# Point mutations in a minibinder against Cmr5

The target was the bacterial CRISPR type III-B/RAMP module-associated protein Cmr5.

Target sequence: MNVETKCAHYGSRIVDQAADRKKVETVTRNSLGVLREQGIFAFYLYLQYRSKEGGSLVWQQVKALWRDQEVGPLMSGGGNDRQQVIALTKDLNDLLLARQVAERALIYALYGLRAGG

Starting binder sequence: SLSPAEEEAERLKENGKVNGKILAEAHEKLKNAPGSLSKKELERIRALAQLTLSQAAEEEKEFRAFLEEVIAMVNKLL

This is the structural model for those sequences.
């Protein structure tokens, strides 16, 4: 189960690297809501907006998940992060997989942040 | 209204239905026209099948077996 293990791995890295667990938990929870209700591009923008409150950490781990060879890679090209996220939205199968693995990683992170690490 | 745990269970069921339709179409291609699938497409099929399998309930034995078959077919082609 390489994909599921990767979701757990990057989700755990959010927990392990959280300097302020309360702020990171809040950003993780809110970004999951944005991802589910508004989509991947809104999710990316939200994390940039909350960068100093843990959004940068969450974004770096989700990006690493999408670049992981065993997940895809879903994100492998050049360009800045914004351009790469836009590219993901152009292929429905890529978009579906990217959303589902990100959601799973965020769920793992939330469980770890609430359980005290 | 649903509890958070019930909401998550409903989301996993919905993901399974959506993914299952995509994987059924992929399975048909794997059987009938495997040469039509690129390496990237095969990797996407495998990743989706693996994720779906990890979320499928243990009592869904036929669905789980289908997912395992898709993964095995892709692995033989990669």
């Amino acid at each position: 189960m390489n994909v599921e293990t990767k979701c757990a791995h990057y989700g755990s890295r959010i927990v392990d690297q959280a300097a302020d667990r309360k702020k990171v938990e809040t950003v993780t929870r809110n970004s999951l809501g944005v991802l589910r209700e508004q989509g991947i591009f809104a999710f990316y923008l939200y994390l940039q907006y909350r960068s100093k409150e843990g959004g940068s950490l969450v974004w770096q781990q989700v990006k690493a998940l999408w670049r992981d060879q065993e997940v895809g890679p879903l994100m492998s090209g050049g360009g800045n992060d914004r351009q790469q996220v836009i590219a993901l939205t152009k292929d429905l199968n890529d978009l579906l997989l990217a959303r589902q693995v990100a959601e799973r990683a965020l769920i793992y992170a939330l469980y770890g942040l609430r359980a005290g690490g | 209204s649903l509890s958070p745990a019930e909401e998550e269970a409903e989301r996993l069921k919905e993901n399974g239905k959506v993914n299952g339709k995509i994987l059924a179409e992929a399975h048909e291609k794997l059987k009938n026209a495997p040469g039509s699938l690129s390496k990237k497409e095969l990797e996407r099929i495998r990743a989706l099948a693996q994720l779906t399998l990890s979320q499928a309930a243990e009592e869904e034995k036929e669905f789980r077996a289908f997912l395992e078959e898709v993964i095995a077919m892709v692995n033989k082609l990669l």

All structures and outcomes here were computed, and experiments might show something different.

## Arg44Tyr

Replacing Arg44 on the binder's second helix with tyrosine sharply decreased predicted affinity. The arginine had formed a salt bridge with target Asp94, hydrogen-bonded to the Pro73 backbone and rested against Leu74. The mutant could not be placed reliably on the target, possibly because a rigid, neutral ring could not reproduce those polar links.

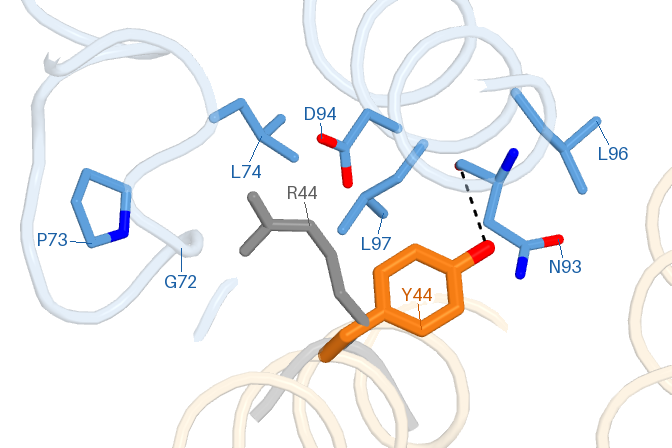
Arg44Tyr, with the old side chain in gray, the new one in orange and target residues, including Pro73, Leu74 and Asp94, in blue. In every panel, a dashed line is a polar contact in that particular model; a bond that most other predictions lack is treated as absent in the text.

## Ser54His

Predicted affinity was lower than that of the starting design with histidine at position 54 of helix 2. Like the serine, it touched and hydrogen-bonded to target Glu4. Binder Arg44 gained packing against target Asp94, but binder Gln50 lost target Val3, so the larger ring may have disturbed the fit nearby.

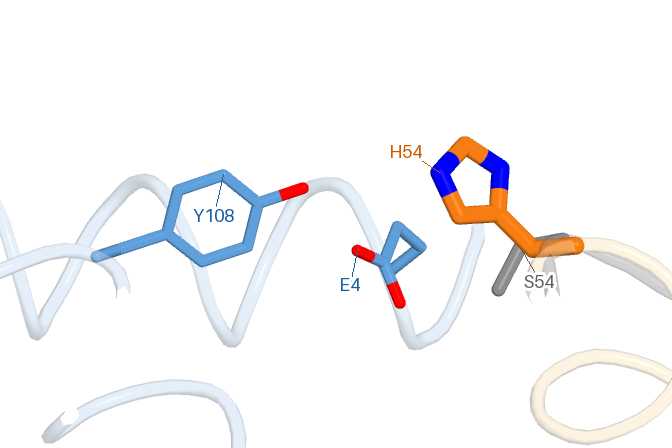
Ser54His beside target Glu4 and Tyr108.

## Asn15Gln

The calculation favored Asn15Gln, on helix 1, and this mutant became the best design so far. Both amides lay against target Gln100, while binder Leu48 gained a contact with target Leu96. The extra methylene may have let the helices settle better, although the local contacts showed no clear cause.

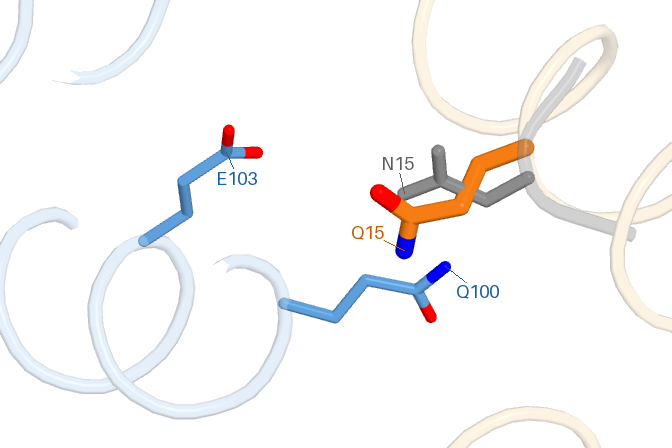
Asn15Gln with target Gln100 and Glu103.

## Leu51Glu

With glutamate in place of Leu51 on helix 2, predicted affinity decreased greatly. The leucine had packed against target Val3 and Gln100, and no dependable bound arrangement emerged for the mutant. Removing a hydrophobic contact and forcing a carboxylate to shed water in its place was the likely cost.

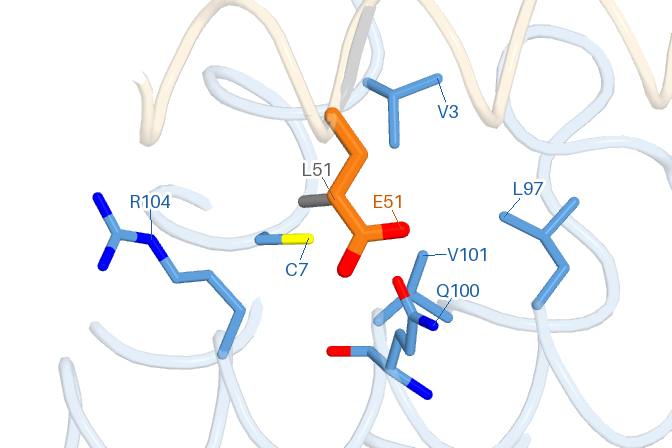
Leu51Glu laid onto the earlier design's pose, among target Val3, Leu97, Gln100 and Arg104.

## Arg11Tyr

Arg11Tyr, on helix 1, left predicted affinity about the same and was not kept. The arginine had lain against target Arg36, bringing like charges together. Tyrosine packed against and hydrogen-bonded to both Arg36 and Glu103 of the target, and binder Gln15 also bonded to Glu103. The contacts did not explain why this brought no gain.

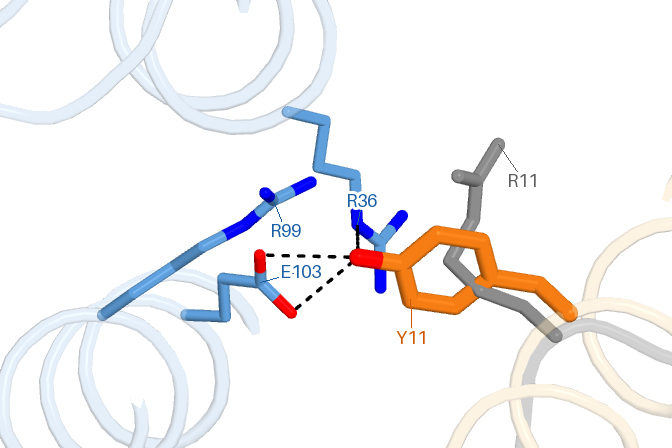
Arg11Tyr near target Arg36, Arg99 and Glu103.

## Glu43Arg

Predicted affinity increased with Glu43Arg, which was carried forward alongside Asn15Gln. The glutamate, on helix 2, had only grazed target Gly72, whereas arginine lay along both Gln69 and Gly72 in that loop. Its reach, and perhaps its positive charge near target Glu70, appeared to suit the site.

Binder Ile22 and Ala47 also gained contacts with target Leu96 and Val71, respectively, and binder Leu48 switched from target Leu96 to Leu97. The salt bridge from binder Lys40 to target Asp94 was lost.

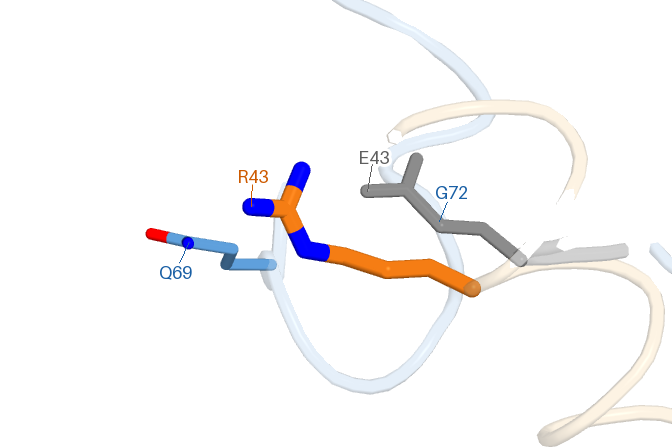
Glu43Arg alongside target Gln69 and Gly72.

## Arg46Pro

Proline at position 46 was disfavored by the calculation. It removed the arginine's salt bridge with target Glu70 and made no lasting contact itself. Binder Arg43, Arg44 and Ala47 all lost some packing, consistent with proline distorting helix 2. New salt bridges from binder Lys40 to target Asp91 and Asp94 did not make up the difference.

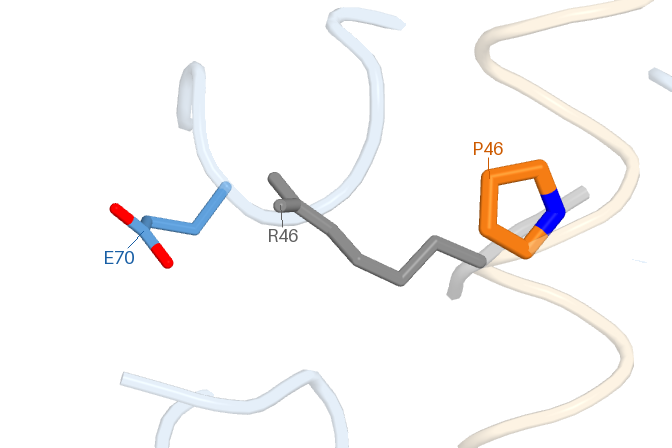
Arg46Pro and target Glu70.

## Arg43Gln

Changing Arg43 to glutamine lowered predicted affinity. Like the original glutamate, glutamine merely brushed target Gly72, and the contacts that binder Ile22, Ala47 and Leu48 had gained with arginine disappeared. The earlier benefit therefore seemed to require arginine's length or positive charge, beyond simple removal of an acid.

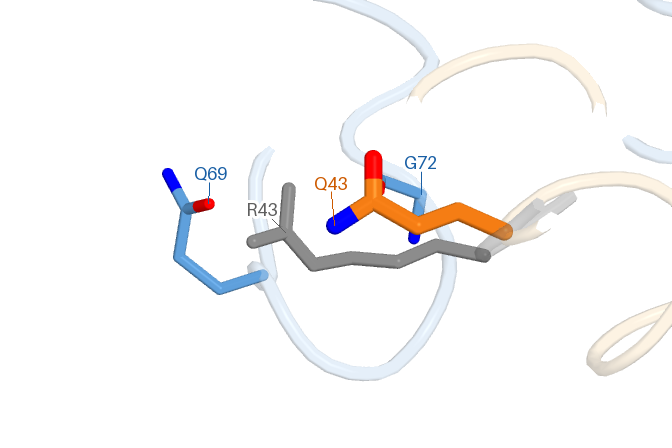
Arg43Gln with target Gln69 and Gly72.

## Ala47Tyr

Predicted affinity was much lower for Ala47Tyr than for the best design so far. The alanine, on helix 2, had fitted against target Val3, Val71 and Leu97, and tyrosine added Leu74. Some polar links formed elsewhere, but binder Gln15 lost its hydrogen bond to target Gln100, and binder Ile22 and Arg43 lost target Leu96 and Gln69, respectively. The ring probably wedged the surfaces apart.

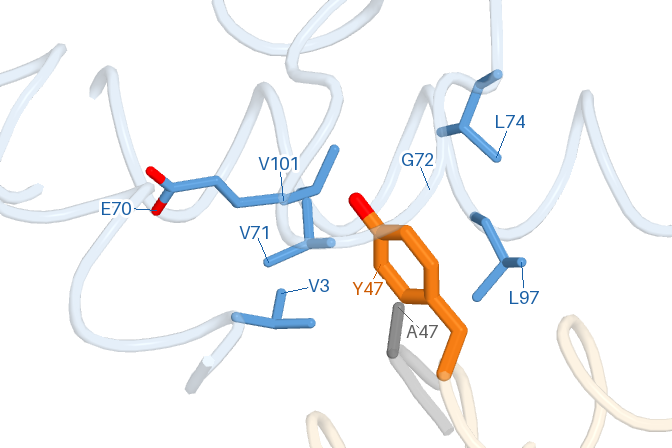
Ala47Tyr among target Val3, Val71, Leu74 and Leu97.

## Arg11Tyr in the Asn15Gln/Glu43Arg background

In this background Arg11Tyr increased predicted affinity and was retained. Tyrosine removed the like-charge pairing with target Arg36 while still lying against it, and it touched and hydrogen-bonded to target Glu103. Binder Gln15 moved its hydrogen bond from target Gln100 to Glu103, binder Ile22 reached target Asn93, and binder Arg43 bonded to the target's Gln69 backbone, although binder Ala47 lost target Val71.

The same mutation had been neutral before Glu43Arg, which suggested that its value depended on how the other helix was seated.

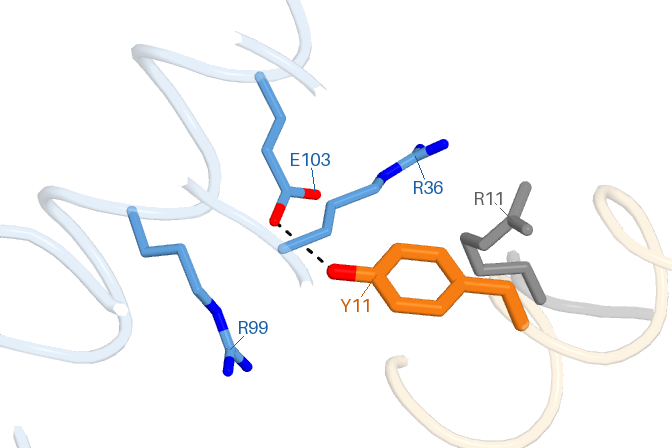
Arg11Tyr with target Arg36, Arg99 and Glu103.

## Lys40Ile

Isoleucine at position 40 of helix 2 gave higher predicted affinity and joined the best design so far. The lysine, by now without its salt bridge, had lain against target Gly72 and Pro73, whereas isoleucine touched Gly72 alone. The contacts did not account for the gain, though removing a charge near binder Arg43 and Arg44 may have helped.

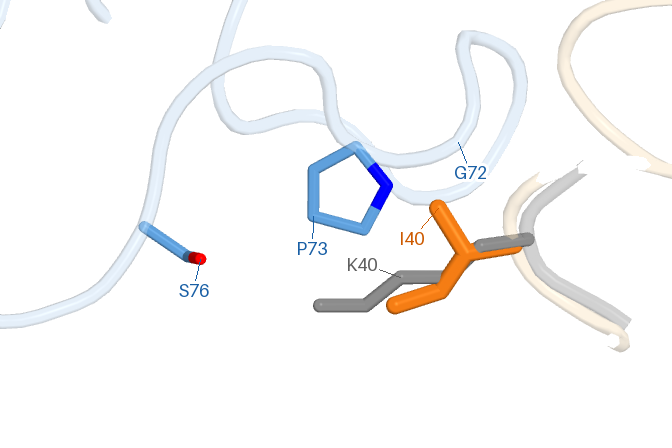
Lys40Ile beside target Gly72, Pro73 and Ser76.

## Arg43Glu

Returning position 43 to glutamate caused a large decrease in predicted affinity. Arginine had packed against target Gln69 and Gly72 and hydrogen-bonded to the backbone of each. Glutamate, unable to donate such bonds, scarcely reached Gly72. Binder Ile22, Ile40 and Arg44 also lost packing, suggesting that Arg43 steadied more than its immediate surroundings.

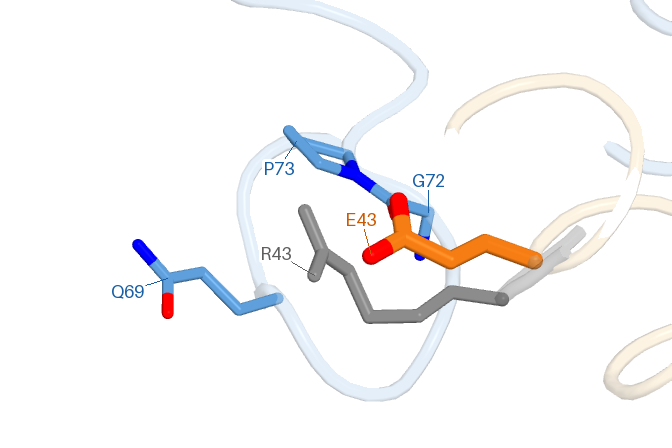
Arg43Glu near target Gln69, Gly72 and Pro73.

## Arg44Lys

Predicted affinity was essentially unchanged by Arg44Lys, and arginine was kept. Lysine preserved the salt bridge with target Asp94 and the packing against Leu74, Asp94 and Leu97, while trading the hydrogen bond to the Pro73 backbone for contact with Gly72. A positive charge on a long, flexible chain thus seemed more important than that bond.

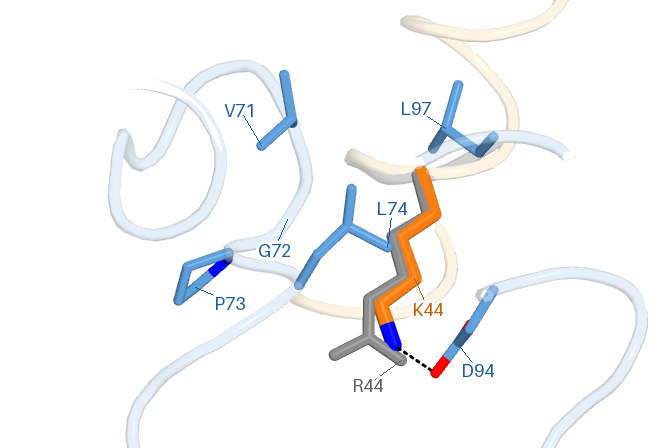
Arg44Lys among target Gly72, Pro73, Leu74, Asp94 and Leu97.

## Glu8Trp

The calculation strongly disfavored Glu8Trp, on helix 1. The glutamate's salt bridge with target Arg36 gave way to packing of the indole against target Ile107, and binder Gln55 gained contact and a hydrogen bond with target Arg104. These additions were apparently a poor substitute for a counter-charge to Arg36.

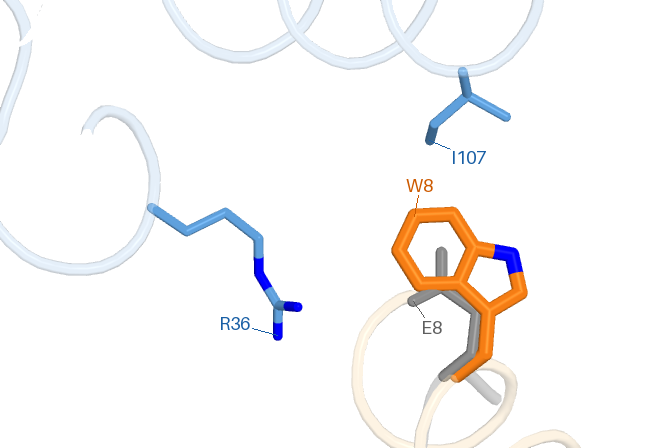
Glu8Trp with target Arg36 and Ile107.

## Ala47Trp

Tryptophan at position 47 decreased predicted affinity steeply. It kept the alanine's contacts with target Val3 and Leu97, added Val71, Leu74 and Val101, and hydrogen-bonded to the Val71 backbone. However, binder Ile22 and Ile40 lost target Asn93 and Gly72, respectively, and binder Arg43 lost its bond to target Gln69. As with tyrosine, local bulk seemed to spoil the wider fit.

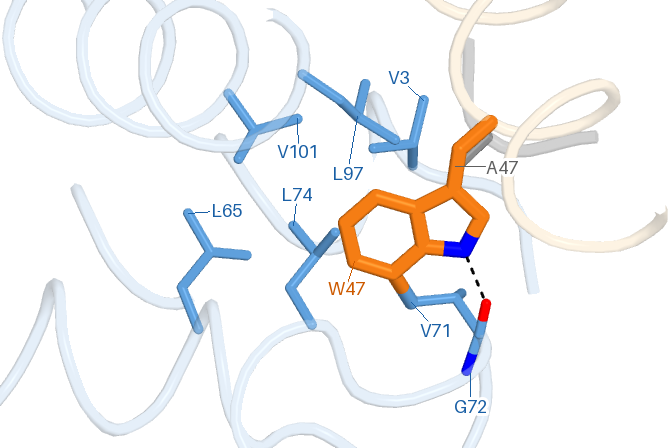
Ala47Trp among target Val3, Val71, Leu74, Leu97 and Val101.

## Ile40Ser

Ile40Ser made little difference to predicted affinity, so isoleucine stayed. Serine replaced packing against target Gly72 with a hydrogen bond to its backbone, and binder Arg44 also came to touch that glycine. Since a small polar residue served as well, the earlier gain here probably owed more to losing lysine than to adding hydrophobic surface.

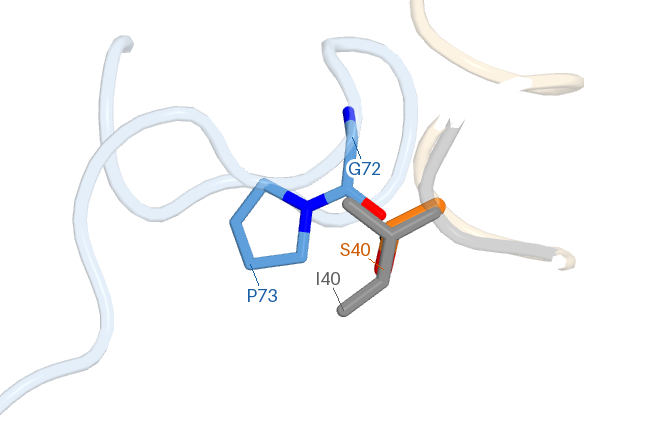
Ile40Ser beside target Gly72 and Pro73.

## Leu48Thr

The calculation was indifferent to Leu48Thr, on helix 2, and the mutation was not adopted. Leucine had rested against target Leu97, which the shorter, more polar threonine hardly reached. That particular hydrophobic contact appeared to contribute little.

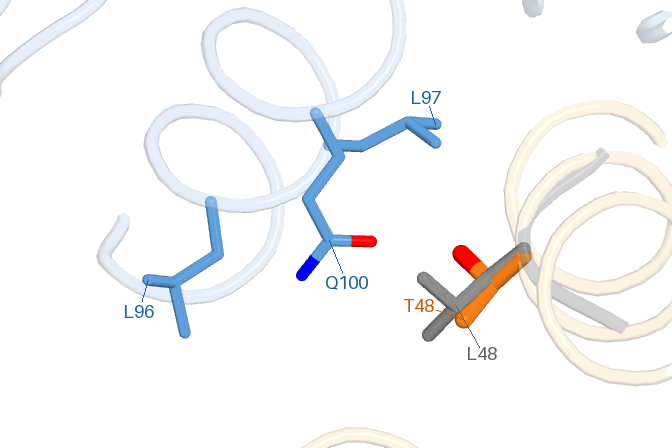
Leu48Thr with target Leu96, Leu97 and Gln100.

## Val18Met

Predicted affinity remained about level with methionine at position 18 of helix 1, and valine was retained. The longer side chain packed against target Leu96, which valine had only skimmed. Any benefit may have been offset by the cost of ordering a flexible methionine.

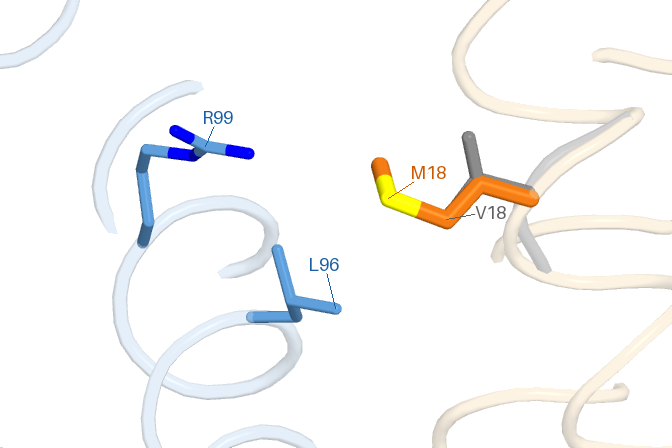
Val18Met near target Leu96 and Arg99.

## Arg44Pro

For Arg44Pro, predicted affinity was far lower. Proline touched target Gly72 and Leu74 but gave up the Asp94 salt bridge, the Pro73 backbone bond and the Leu97 contact. Binder Ala47 regained target Val71, yet binder Ile40 lost target Gly72 and binder Arg43 lost its bonds to the target's backbone. Both the missing charge and strain in the helix probably contributed.

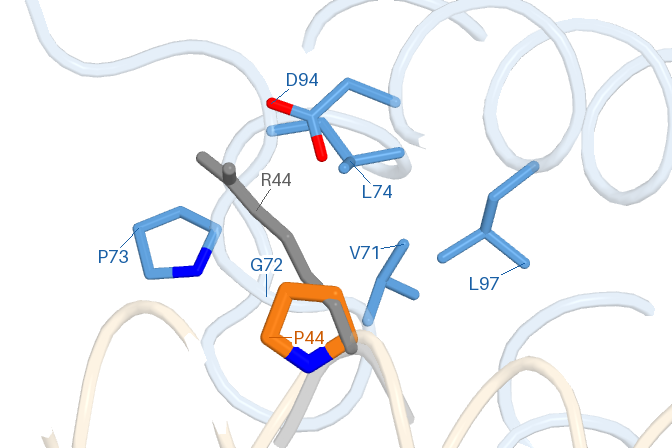
Arg44Pro among target Gly72, Pro73, Leu74, Asp94 and Leu97.

## What Cmr5 wants from a binder

The best design overall was Arg11Tyr/Asn15Gln/Lys40Ile/Glu43Arg. Its predicted affinity was much higher than that of the starting design, and its interface was modelled with confidence.

Final binder sequence: SLSPAEEEAEYLKEQGKVNGKILAEAHEKLKNAPGSLSKIELRRIRALAQLTLSQAAEEEKEFRAFLEEVIAMVNKLL

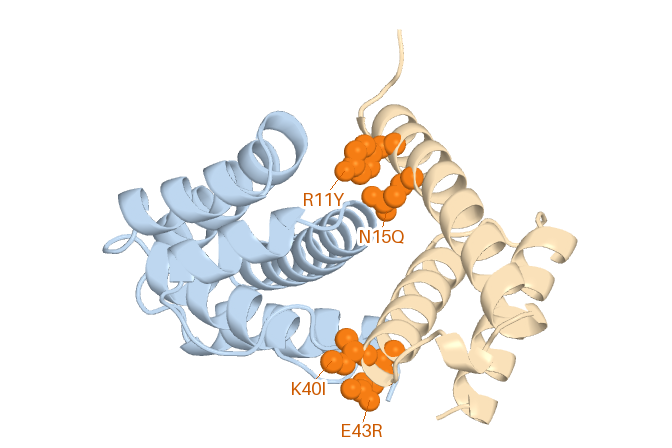
The whole final complex, with the target in pale blue, the binder in pale orange and the side chains that differ from the start as orange spheres.

On binder helix 2, the predictions favored long, positively charged side chains: arginine at 43 for the backbone of target Gln69 and Gly72, and arginine or lysine at 44 for target Asp94. Binder Arg46 paired with target Glu70, although proline, the only replacement tried, could not separate charge from helix shape. Further along, the preference was for a small alanine at 47 against target Val3 and Leu97, leucine over glutamate at 51, and serine over histidine at 54.

On helix 1, the predictions favored glutamate at 8 opposite target Arg36, glutamine at 15 against target Gln100 and, once binder Arg43 was present, tyrosine at 11 against target Arg36 and Glu103.

Binder position 40 accepted either uncharged residue tried, and positions 18 and 48 tolerated their substitutions. The calculations argued against proline at 44 or 46, acids at 43 or 51, and aromatic rings that displaced the salt bridges at 8 and 44 or crowded position 47, even where a ring made new contacts.